# Substitutions in a nanobody against a bacterial nucleotidyltransferase domain

The target was a bacterial nucleotidyltransferase domain-containing protein.

Target sequence: MKPDSPTIAELVQRIVAVANPVRIILFGSAAREEMTPDSDLDVLVVVPEGQHRRRTAGKIYMNLIGFGTPVDVVVATEDDLQRYGDNFSLVYYPVLREGKEVYAAS

Starting nanobody, numbered sequentially along the chain: QVQLVESGGGLVQAGGSLRLSCAVSGRTSSIDDMGWFRQAPGKEREFVAGINWRDGSTYVADSAKGRFTISRDNAKNSVYLQMDSLKPEDTALYYCAAVRITRGSSRYGSGAEYYWGQGTQVTVSS

Predicted structure:
Amino acid sequence: MKPDSPTIAELVQRIVAVANPVRIILFGSAAREEMTPDSDLDVLVVVPEGQHRRRTAGKIYMNLIGFGTPVDVVVATEDDLQRYGDNFSLVYYPVLREGKEVYAAS
Amino acid sequence: QVQLVESGGGLVQAGGSLRLSCAVSGRTSSIDDMGWFRQAPGKEREFVAGINWRDGSTYVADSAKGRFTISRDNAKNSVYLQMDSLKPEDTALYYCAAVRITRGSSRYGSGAEYYWGQGTQVTVSS
């Protein structure tokens, strides 16, 4: 099952409103088009170098209150993806191979 | 378990000020962020301002920037929203919220738990 386009647009808007993402990448069942009604949305939010990952996640989770679909947020930098993208034990591996980019800053 | 109780709402004329308070009790040591939300009649609940519980850094929605200030008092386990230059469009039920970031089985994935107050009404007359 594919994720609903208005739902993804709302998700992107809420993340961008409180963070400075470079990119936002869906992964997991949403990216594989295997969602069920009980599926969470899994999102990797790529931010500029120097931003604190947990503090950025906190702002994003705060602005996801009331969104209506559970969202799991991973915050990373481009350097994280470059350094760890080939490590099959880490979240970046499936993100880079099956992830669907839903937002990119100009 | 975290309980949030808002106070400080009321009726105020445009251009006036109010200060909302949120008393926090329970397992407060695990809170990551706290914030204020509002819901006007017929509208969706929207973010107003947030504060990182650990380092005190703040972030404010564009609609409130320059007019509203979020702060905390760790000794009283309280969060405040100072609202200045109030406008009729600020009329809403204001909610205090807390976020606790949880960790799943993945080192790099996370989820969140959310806690809400009951809300306090702010009405701004013209």

All structures and binding effects described here were computed, and none was measured.

## Step 1

As long as asparagine stood in place of Asp33, the binder was predicted to underperform the incumbent, the best design so far. This CDR1 aspartate had rested against Gly58 in a target helix, and the variant found no reliable pose. The nearly unchanged shape suggested that the charge mattered. Asp33 stayed.

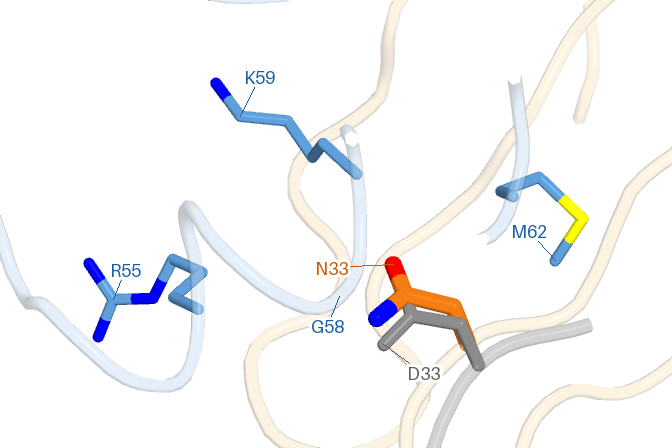
Asparagine in place of Asp33 near target Arg55, Gly58, Lys59 and Met62, with the old side chain gray, the new one orange and target residues blue. The close-ups each come from a single predicted structure, whose polar contacts are dashed; the text goes by what most predictions agree on, which may be fewer bonds.

## Step 2

Phenylalanine in place of Arg107 and serine in place of Tyr108, both in CDR3, seemed to leave predicted affinity intact. Arg107 had lacked a steady partner, whereas Phe107 met target Leu90 and formed a backbone hydrogen bond with Val91. Tyr108 had leaned on that valine, which Ser108 only grazed. Gain and loss may have cancelled, and the incumbent stood.

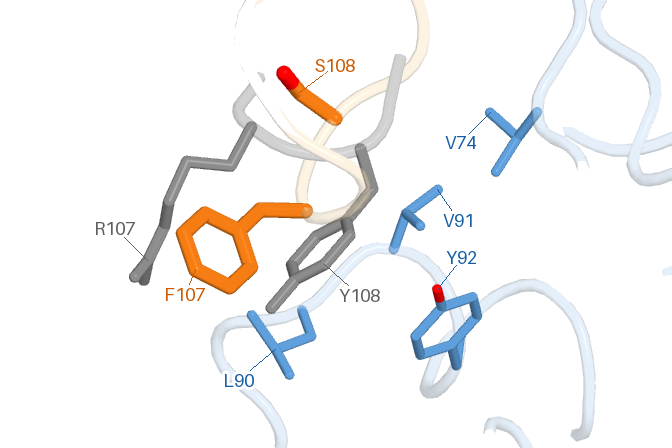
Phenylalanine at 107 and serine at 108 near target Val74, Leu90, Val91 and Tyr92.

## Step 3

The binder with leucine in place of Tyr59 fell far below the incumbent in predicted affinity. The CDR2 tyrosine had lain against target Lys59 and Met62, and the variant could not be placed with confidence. Leucine, shorter and wholly nonpolar, may have fitted this partly charged surface poorly. Tyr59 was kept.

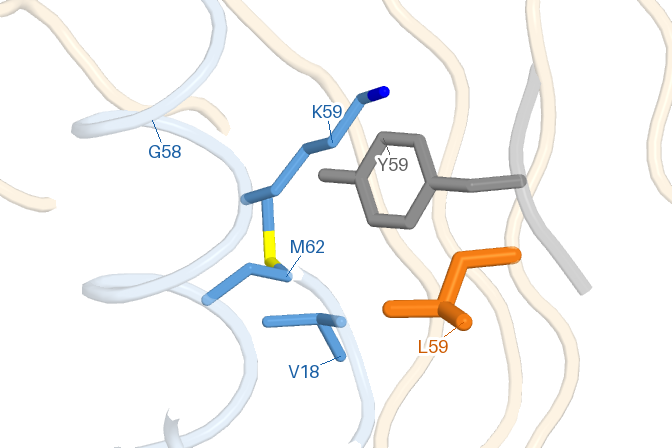
Leucine at binder position 59 near target Val18, Gly58, Lys59 and Met62.

## Step 4

Against the incumbent, the variant with phenylalanine in place of Tyr59 lost on predicted affinity. The ring that had met target Lys59 and Met62 remained, yet the pose became uncertain. This pointed to a role for the hydroxyl, although no hydrogen bond had been seen. The substitution was dropped.

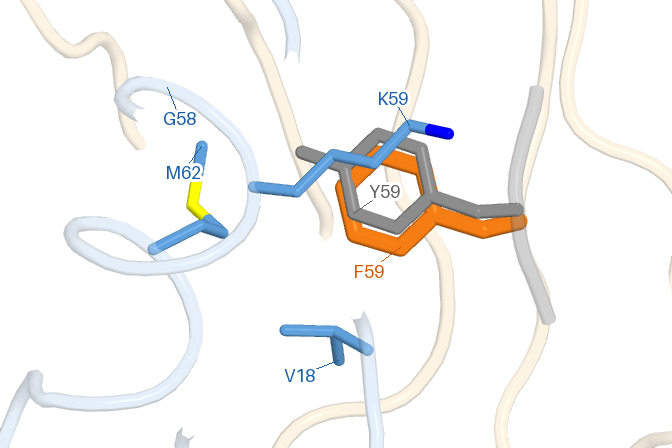
Phenylalanine at binder position 59 near target Val18, Gly58, Lys59 and Met62.

## Step 5

With isoleucine in place of Asp33, the target was expected to be bound less well than by the incumbent. No dependable pose emerged. A branched hydrocarbon was apparently no substitute for the carboxylate beside target Gly58, and aspartate remained.

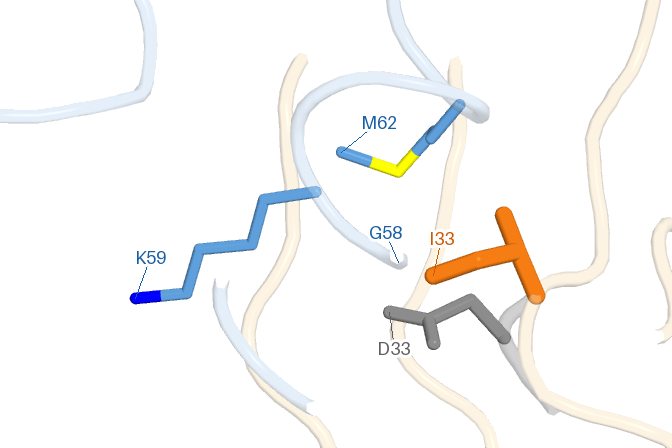
Isoleucine at 33 near target Gly58, Lys59 and Met62.

## Step 6

Threonine in place of Asp32 and phenylalanine in place of Tyr114 were assessed together; the modelled binder badly underperformed the incumbent. Asp32 in CDR1 had formed a salt bridge with target Arg54, and Tyr114 in CDR3 had touched target Tyr61 and Ile65. The variant had no settled pose. Losing the bridge was a plausible cause, but the effects could not be separated. Neither substitution was kept.

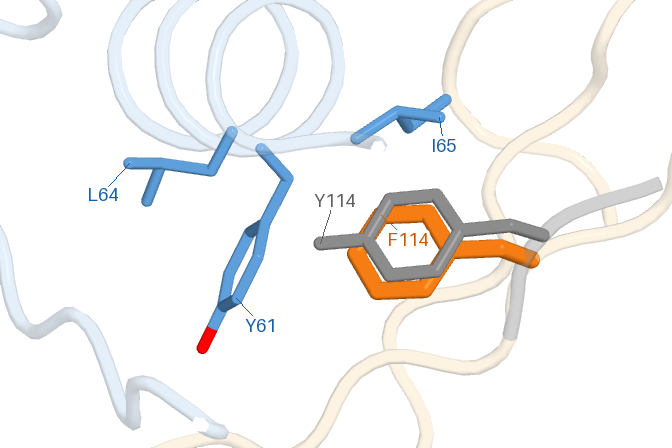
Phenylalanine at 114 near target Tyr61, Leu64 and Ile65.

## Step 7

As long as serine stood in place of Asp33, predicted binding was weaker than the incumbent's. The contact with target Gly58 gave way to an uncertain pose. All three replacements had removed a negative charge near target Arg55 and Lys59, so electrostatic attraction was a reasonable inference, even without a salt bridge. Asp33 was retained.

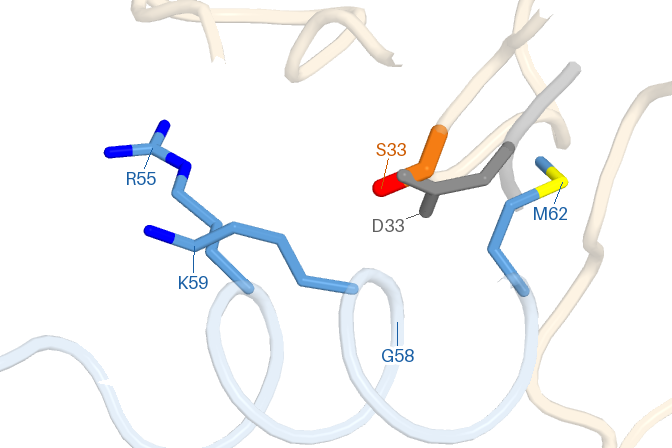
Serine at 33 near target Arg55, Gly58, Lys59 and Met62.

## Step 8

Tyrosine in place of Val99 and tryptophan in place of Ser110 seemed to diminish predicted affinity sharply. In CDR3, Val99 had nestled against target Tyr61 and Met62, while Ser110 had hydrogen-bonded to Tyr61 and the backbone of Val73. No credible pose remained. Either large ring might have crowded the interface, and both were discarded.

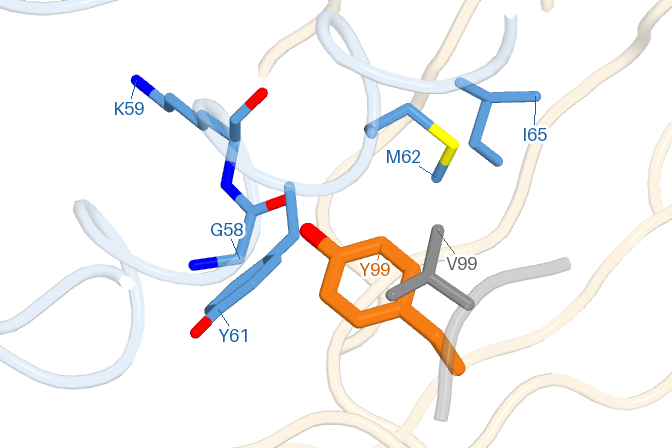
Tyrosine at 99 near target Gly58, Lys59, Tyr61, Met62 and Ile65.

## Step 9

The binder with tryptophan in place of Val99 and leucine in place of Ala112 was predicted to trail the incumbent by a wide margin. Both original CDR3 residues had touched target Tyr61, and the variant's placement was unresolved. There was probably too little room against the helix for the combined bulk, so the small residues stayed.

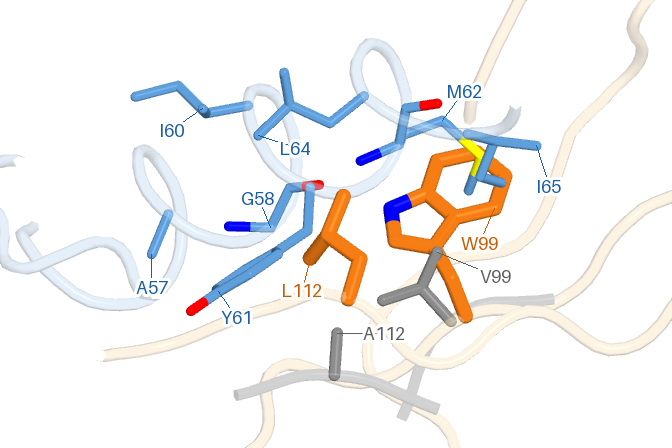
Tryptophan at 99 and leucine at 112, laid onto the earlier design's pose, near target Ala57, Gly58, Tyr61, Met62 and Ile65.

## Step 10

Against the incumbent, the variant with phenylalanine in place of Gly35 lost heavily on predicted affinity. This CDR1 glycine had only brushed target Met62, and the variant yielded no trustworthy pose. Having no side chain, glycine may have left space that the methionine needed. It was kept.

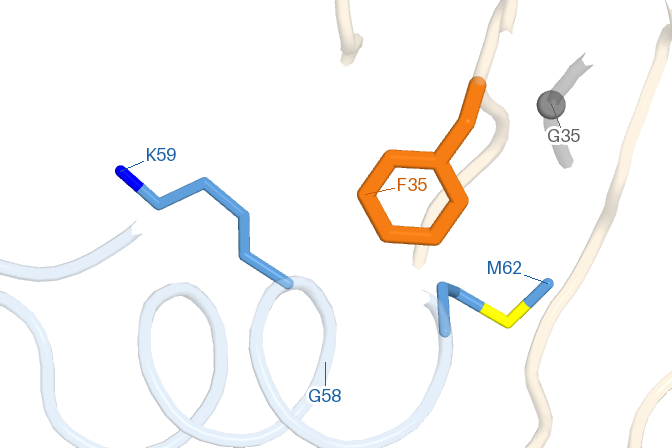
Phenylalanine at 35 near target Gly58, Lys59 and Met62.

## Step 11

With leucine in place of Ile101, the target was predicted to be bound better than by the incumbent. The CDR3 isoleucine had touched target Arg54, Ala57 and Tyr61. Leucine held those contacts and reached Gly58, while binder Ser106 gained contact with target Asp72. Branching farther from the backbone probably suited the shallow patch formed by the alanine and glycine. This variant became the incumbent.

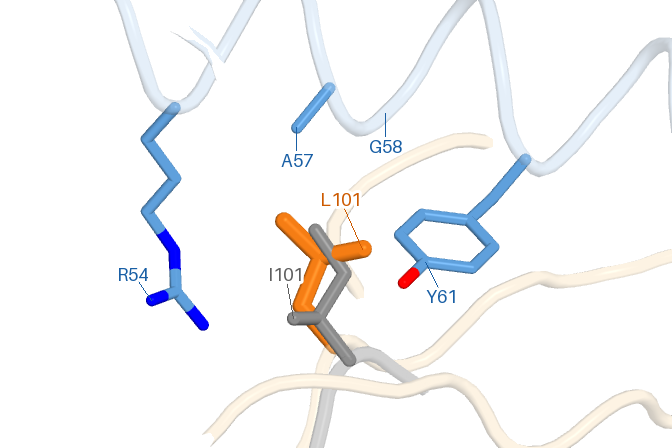
Leucine at 101 near target Arg54, Ala57, Gly58 and Tyr61.

## Step 12

Arginine in place of Tyr59 was assessed; the modelled binder performed like the incumbent. Arginine kept the tyrosine's contacts with target Val18 and Lys59 but lost Met62, as did binder Phe47. Binder Asp33 picked up that methionine, and Asp32 drew against target Arg54, though the binder's own Arg54 also came near that like charge. Taken with leucine and phenylalanine, this suggested that the position needed a long side chain with a polar tip. Tyr59 stayed.

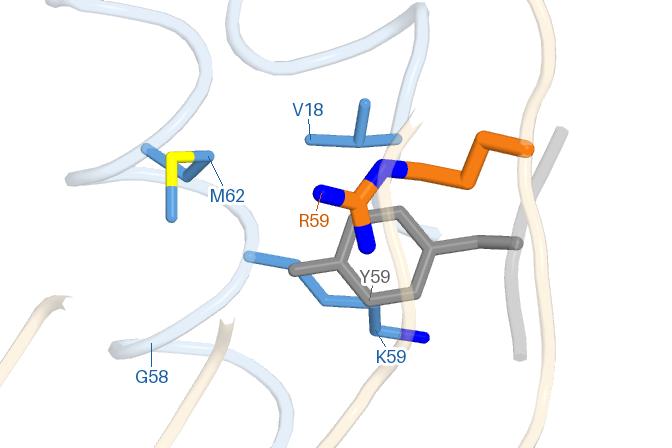
Arginine at binder position 59 near target Val18, Gly58, Lys59 and Met62.

## Step 13

As long as it carried asparagine in place of Asp33 and alanine in place of Val99, the binder was expected to fall far short of the incumbent. The original residues had met target Gly58, Tyr61 and Met62, and the variant had no convincing pose. Asn33 had already been unfavorable alone, and alanine may have added a gap against the helix. Neither was adopted.

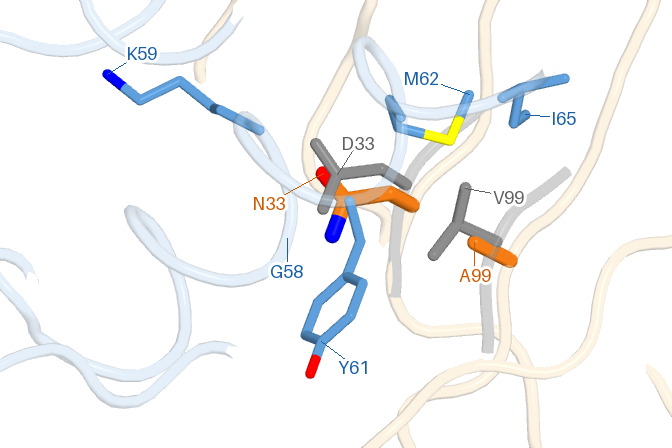
Asparagine at 33 and alanine at 99 near target Gly58, Lys59, Tyr61, Met62 and Ile65.

## Step 14

Valine in place of Met34 and tyrosine in place of Ser110 seemed to enhance predicted affinity. Position 34 in CDR1 only skimmed target Met62 before and after. In the incumbent, Ser110 had made just faint contact with target Tyr61, Asp72 and Val73. Tyr110 lay against Arg54 and Ala57, and its backbone hydrogen-bonded to Tyr61 and the Val73 backbone, although binder Ser106 lost its contact with Asp72. The ring plausibly helped tie CDR3 to both helix and strand, but it was not tested alone. Both substitutions were carried forward.

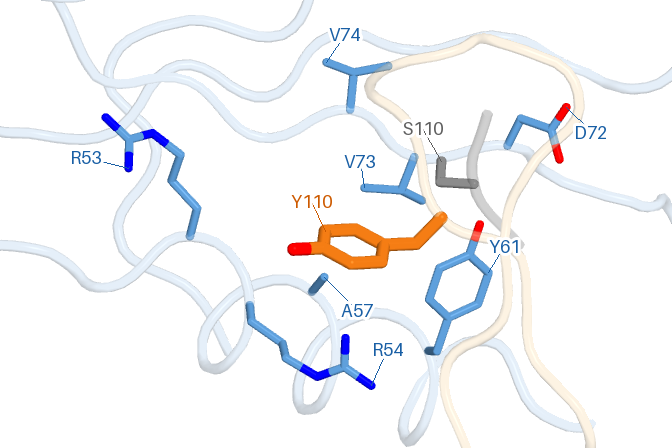
Tyrosine at 110 near target Arg53, Arg54, Ala57, Tyr61, Asp72, Val73 and Val74.

## Step 15

The binder with glutamate in place of Asp55 and arginine in place of Ser105 was predicted to outbind the incumbent. In CDR2, Glu55 still touched target Arg55 but lacked the aspartate's salt bridge in this model. In CDR3, Ser105 had hydrogen-bonded to target Asp72, whereas Arg105 lay against Asp40 and Asp72 and formed salt bridges with Asp40 and Asp42. Binder Phe47 lost contact with target Asn63. A long cation suited the acidic cluster, though its share of the gain was not isolated. The pair entered the incumbent.

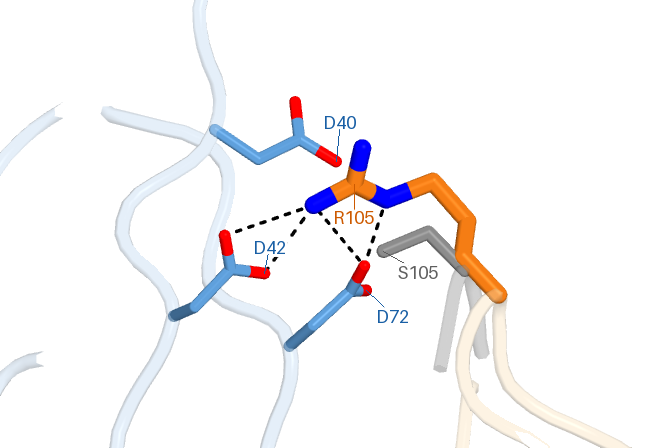
Arginine at 105 near target Asp40, Asp42 and Asp72.

## Step 16

Against the incumbent, the variant with valine in place of Tyr114 won on predicted affinity. The tyrosine had touched target Tyr61 and Ile65 and hydrogen-bonded to the Tyr61 backbone, while valine met only Ile65. The reduced contacts did not explain the gain. Val114 was carried forward.

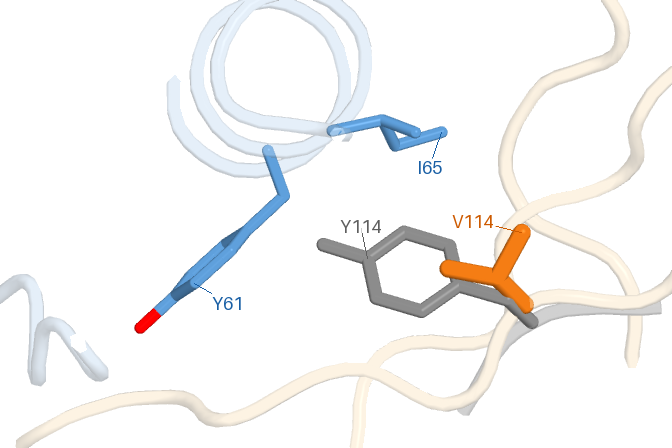
Valine at 114 near target Tyr61 and Ile65.

## Step 17

With alanine in place of Asp32 and glycine in place of Leu101, the target was expected to be bound far more weakly than by the incumbent. The pair removed both the charge that bridged to target Arg54 and the side chain covering Arg54, Ala57, Gly58 and Tyr61. Either loss could have explained why no firm pose was found. The incumbent stood.

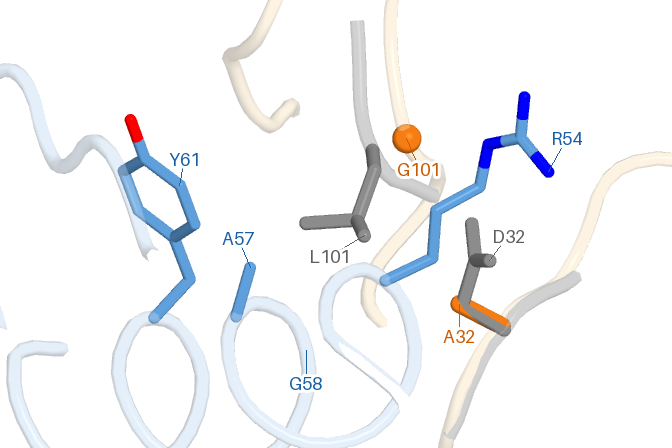
Alanine at 32 and glycine at 101 near target Arg54, Ala57, Gly58 and Tyr61.

## Step 18

Isoleucine in place of Leu101 and methionine in place of Tyr108 were assessed; the modelled binder performed much like the incumbent. Ile101 kept leucine's contacts and added a backbone hydrogen bond to target Arg54. Met108 held the tyrosine's contacts with target Leu90 and Val91 and reached Tyr92, while binder Tyr110 gained target Arg53 and Val75. Leucine's earlier edge may have depended on context or been offset by methionine. Neither substitution was kept.

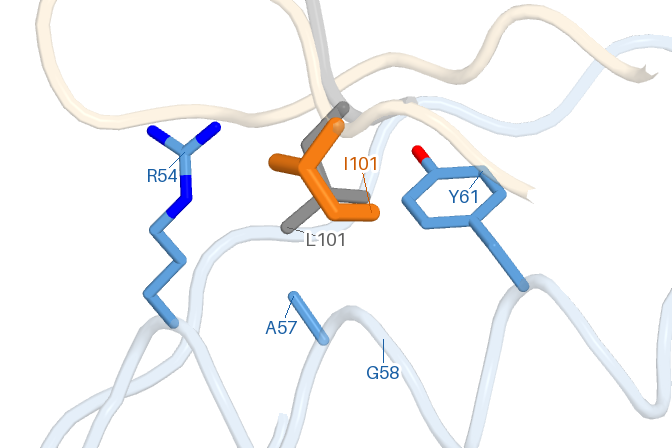
Isoleucine at 101 near target Arg54, Ala57, Gly58 and Tyr61.

## Step 19

As long as valine stood in place of Ala97 and phenylalanine in place of Leu101, predicted binding was far weaker than the incumbent's. Val97 in CDR3 grazed target Met62, as alanine had, and also Ile65. Phe101 met the same residues as leucine, and binder Ser106 gained a hydrogen bond to target Asp72. However, binder Glu55, Tyr59 and Tyr110 lost contact with target Arg55, Val18 and Arg54, respectively. Added bulk at either position may have shifted the nanobody, and both substitutions were dropped.

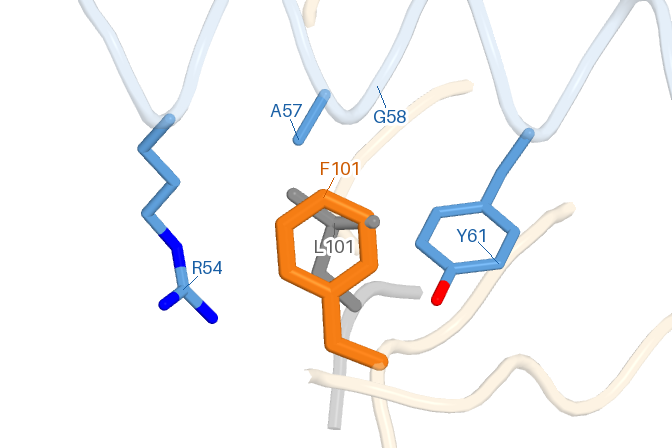
Phenylalanine at 101 near target Arg54, Ala57, Gly58 and Tyr61.

## The best design and what the target favored

The incumbent from step 16 was the best overall, with a confidently modelled interface and predicted binding far better than at the start. It carried Val34, Glu55, Leu101, Arg105, Tyr110 and Val114.

Final sequence: QVQLVESGGGLVQAGGSLRLSCAVSGRTSSIDDVGWFRQAPGKEREFVAGINWREGSTYVADSAKGRFTISRDNAKNSVYLQMDSLKPEDTALYYCAAVRLTRGRSRYGYGAEVYWGQGTQVTVSS

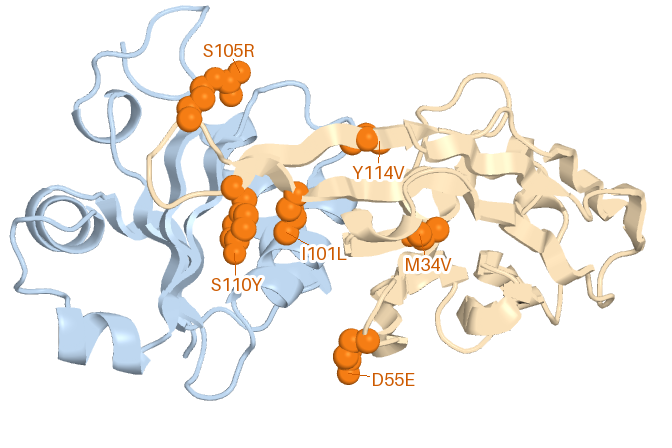
The whole final complex, with the target pale blue, the binder pale orange and side chains that differ from the start shown as orange spheres.

The predictions favored acidic binder residues facing the basic part of the target helix. In the final model, Asp32 formed a salt bridge with target Arg54, Glu55 did so with Arg55, and Asp33 sat against Gly58. The target's acidic patch suited the opposite charge, with binder Arg105 bridging to Asp40 and Asp72.

The nonpolar surface favored a close fit. Binder Leu101 and Tyr110 shared target Arg54, Ala57 and Tyr61, and the Tyr110 backbone paired with the strand at Val73. Compact Val99, Ala112 and Val114 met target Met62, Tyr61 and Ile65, respectively, while framework Phe37, Phe47 and Trp116 helped cover Met62 and Ile65. Binder position 59 favored length and a polar tip, as in tyrosine or arginine. Position 108, beside target Leu90 and Val91, appeared more tolerant.

The predictions argued against neutralizing binder Asp33, putting leucine or phenylalanine at 59, or filling the space at Gly35 with a ring. With less certainty, because the substitutions came in pairs, they also disfavored removing the charge at 32, adding bulk at 97 or 112, and making 99 or 101 much larger or smaller.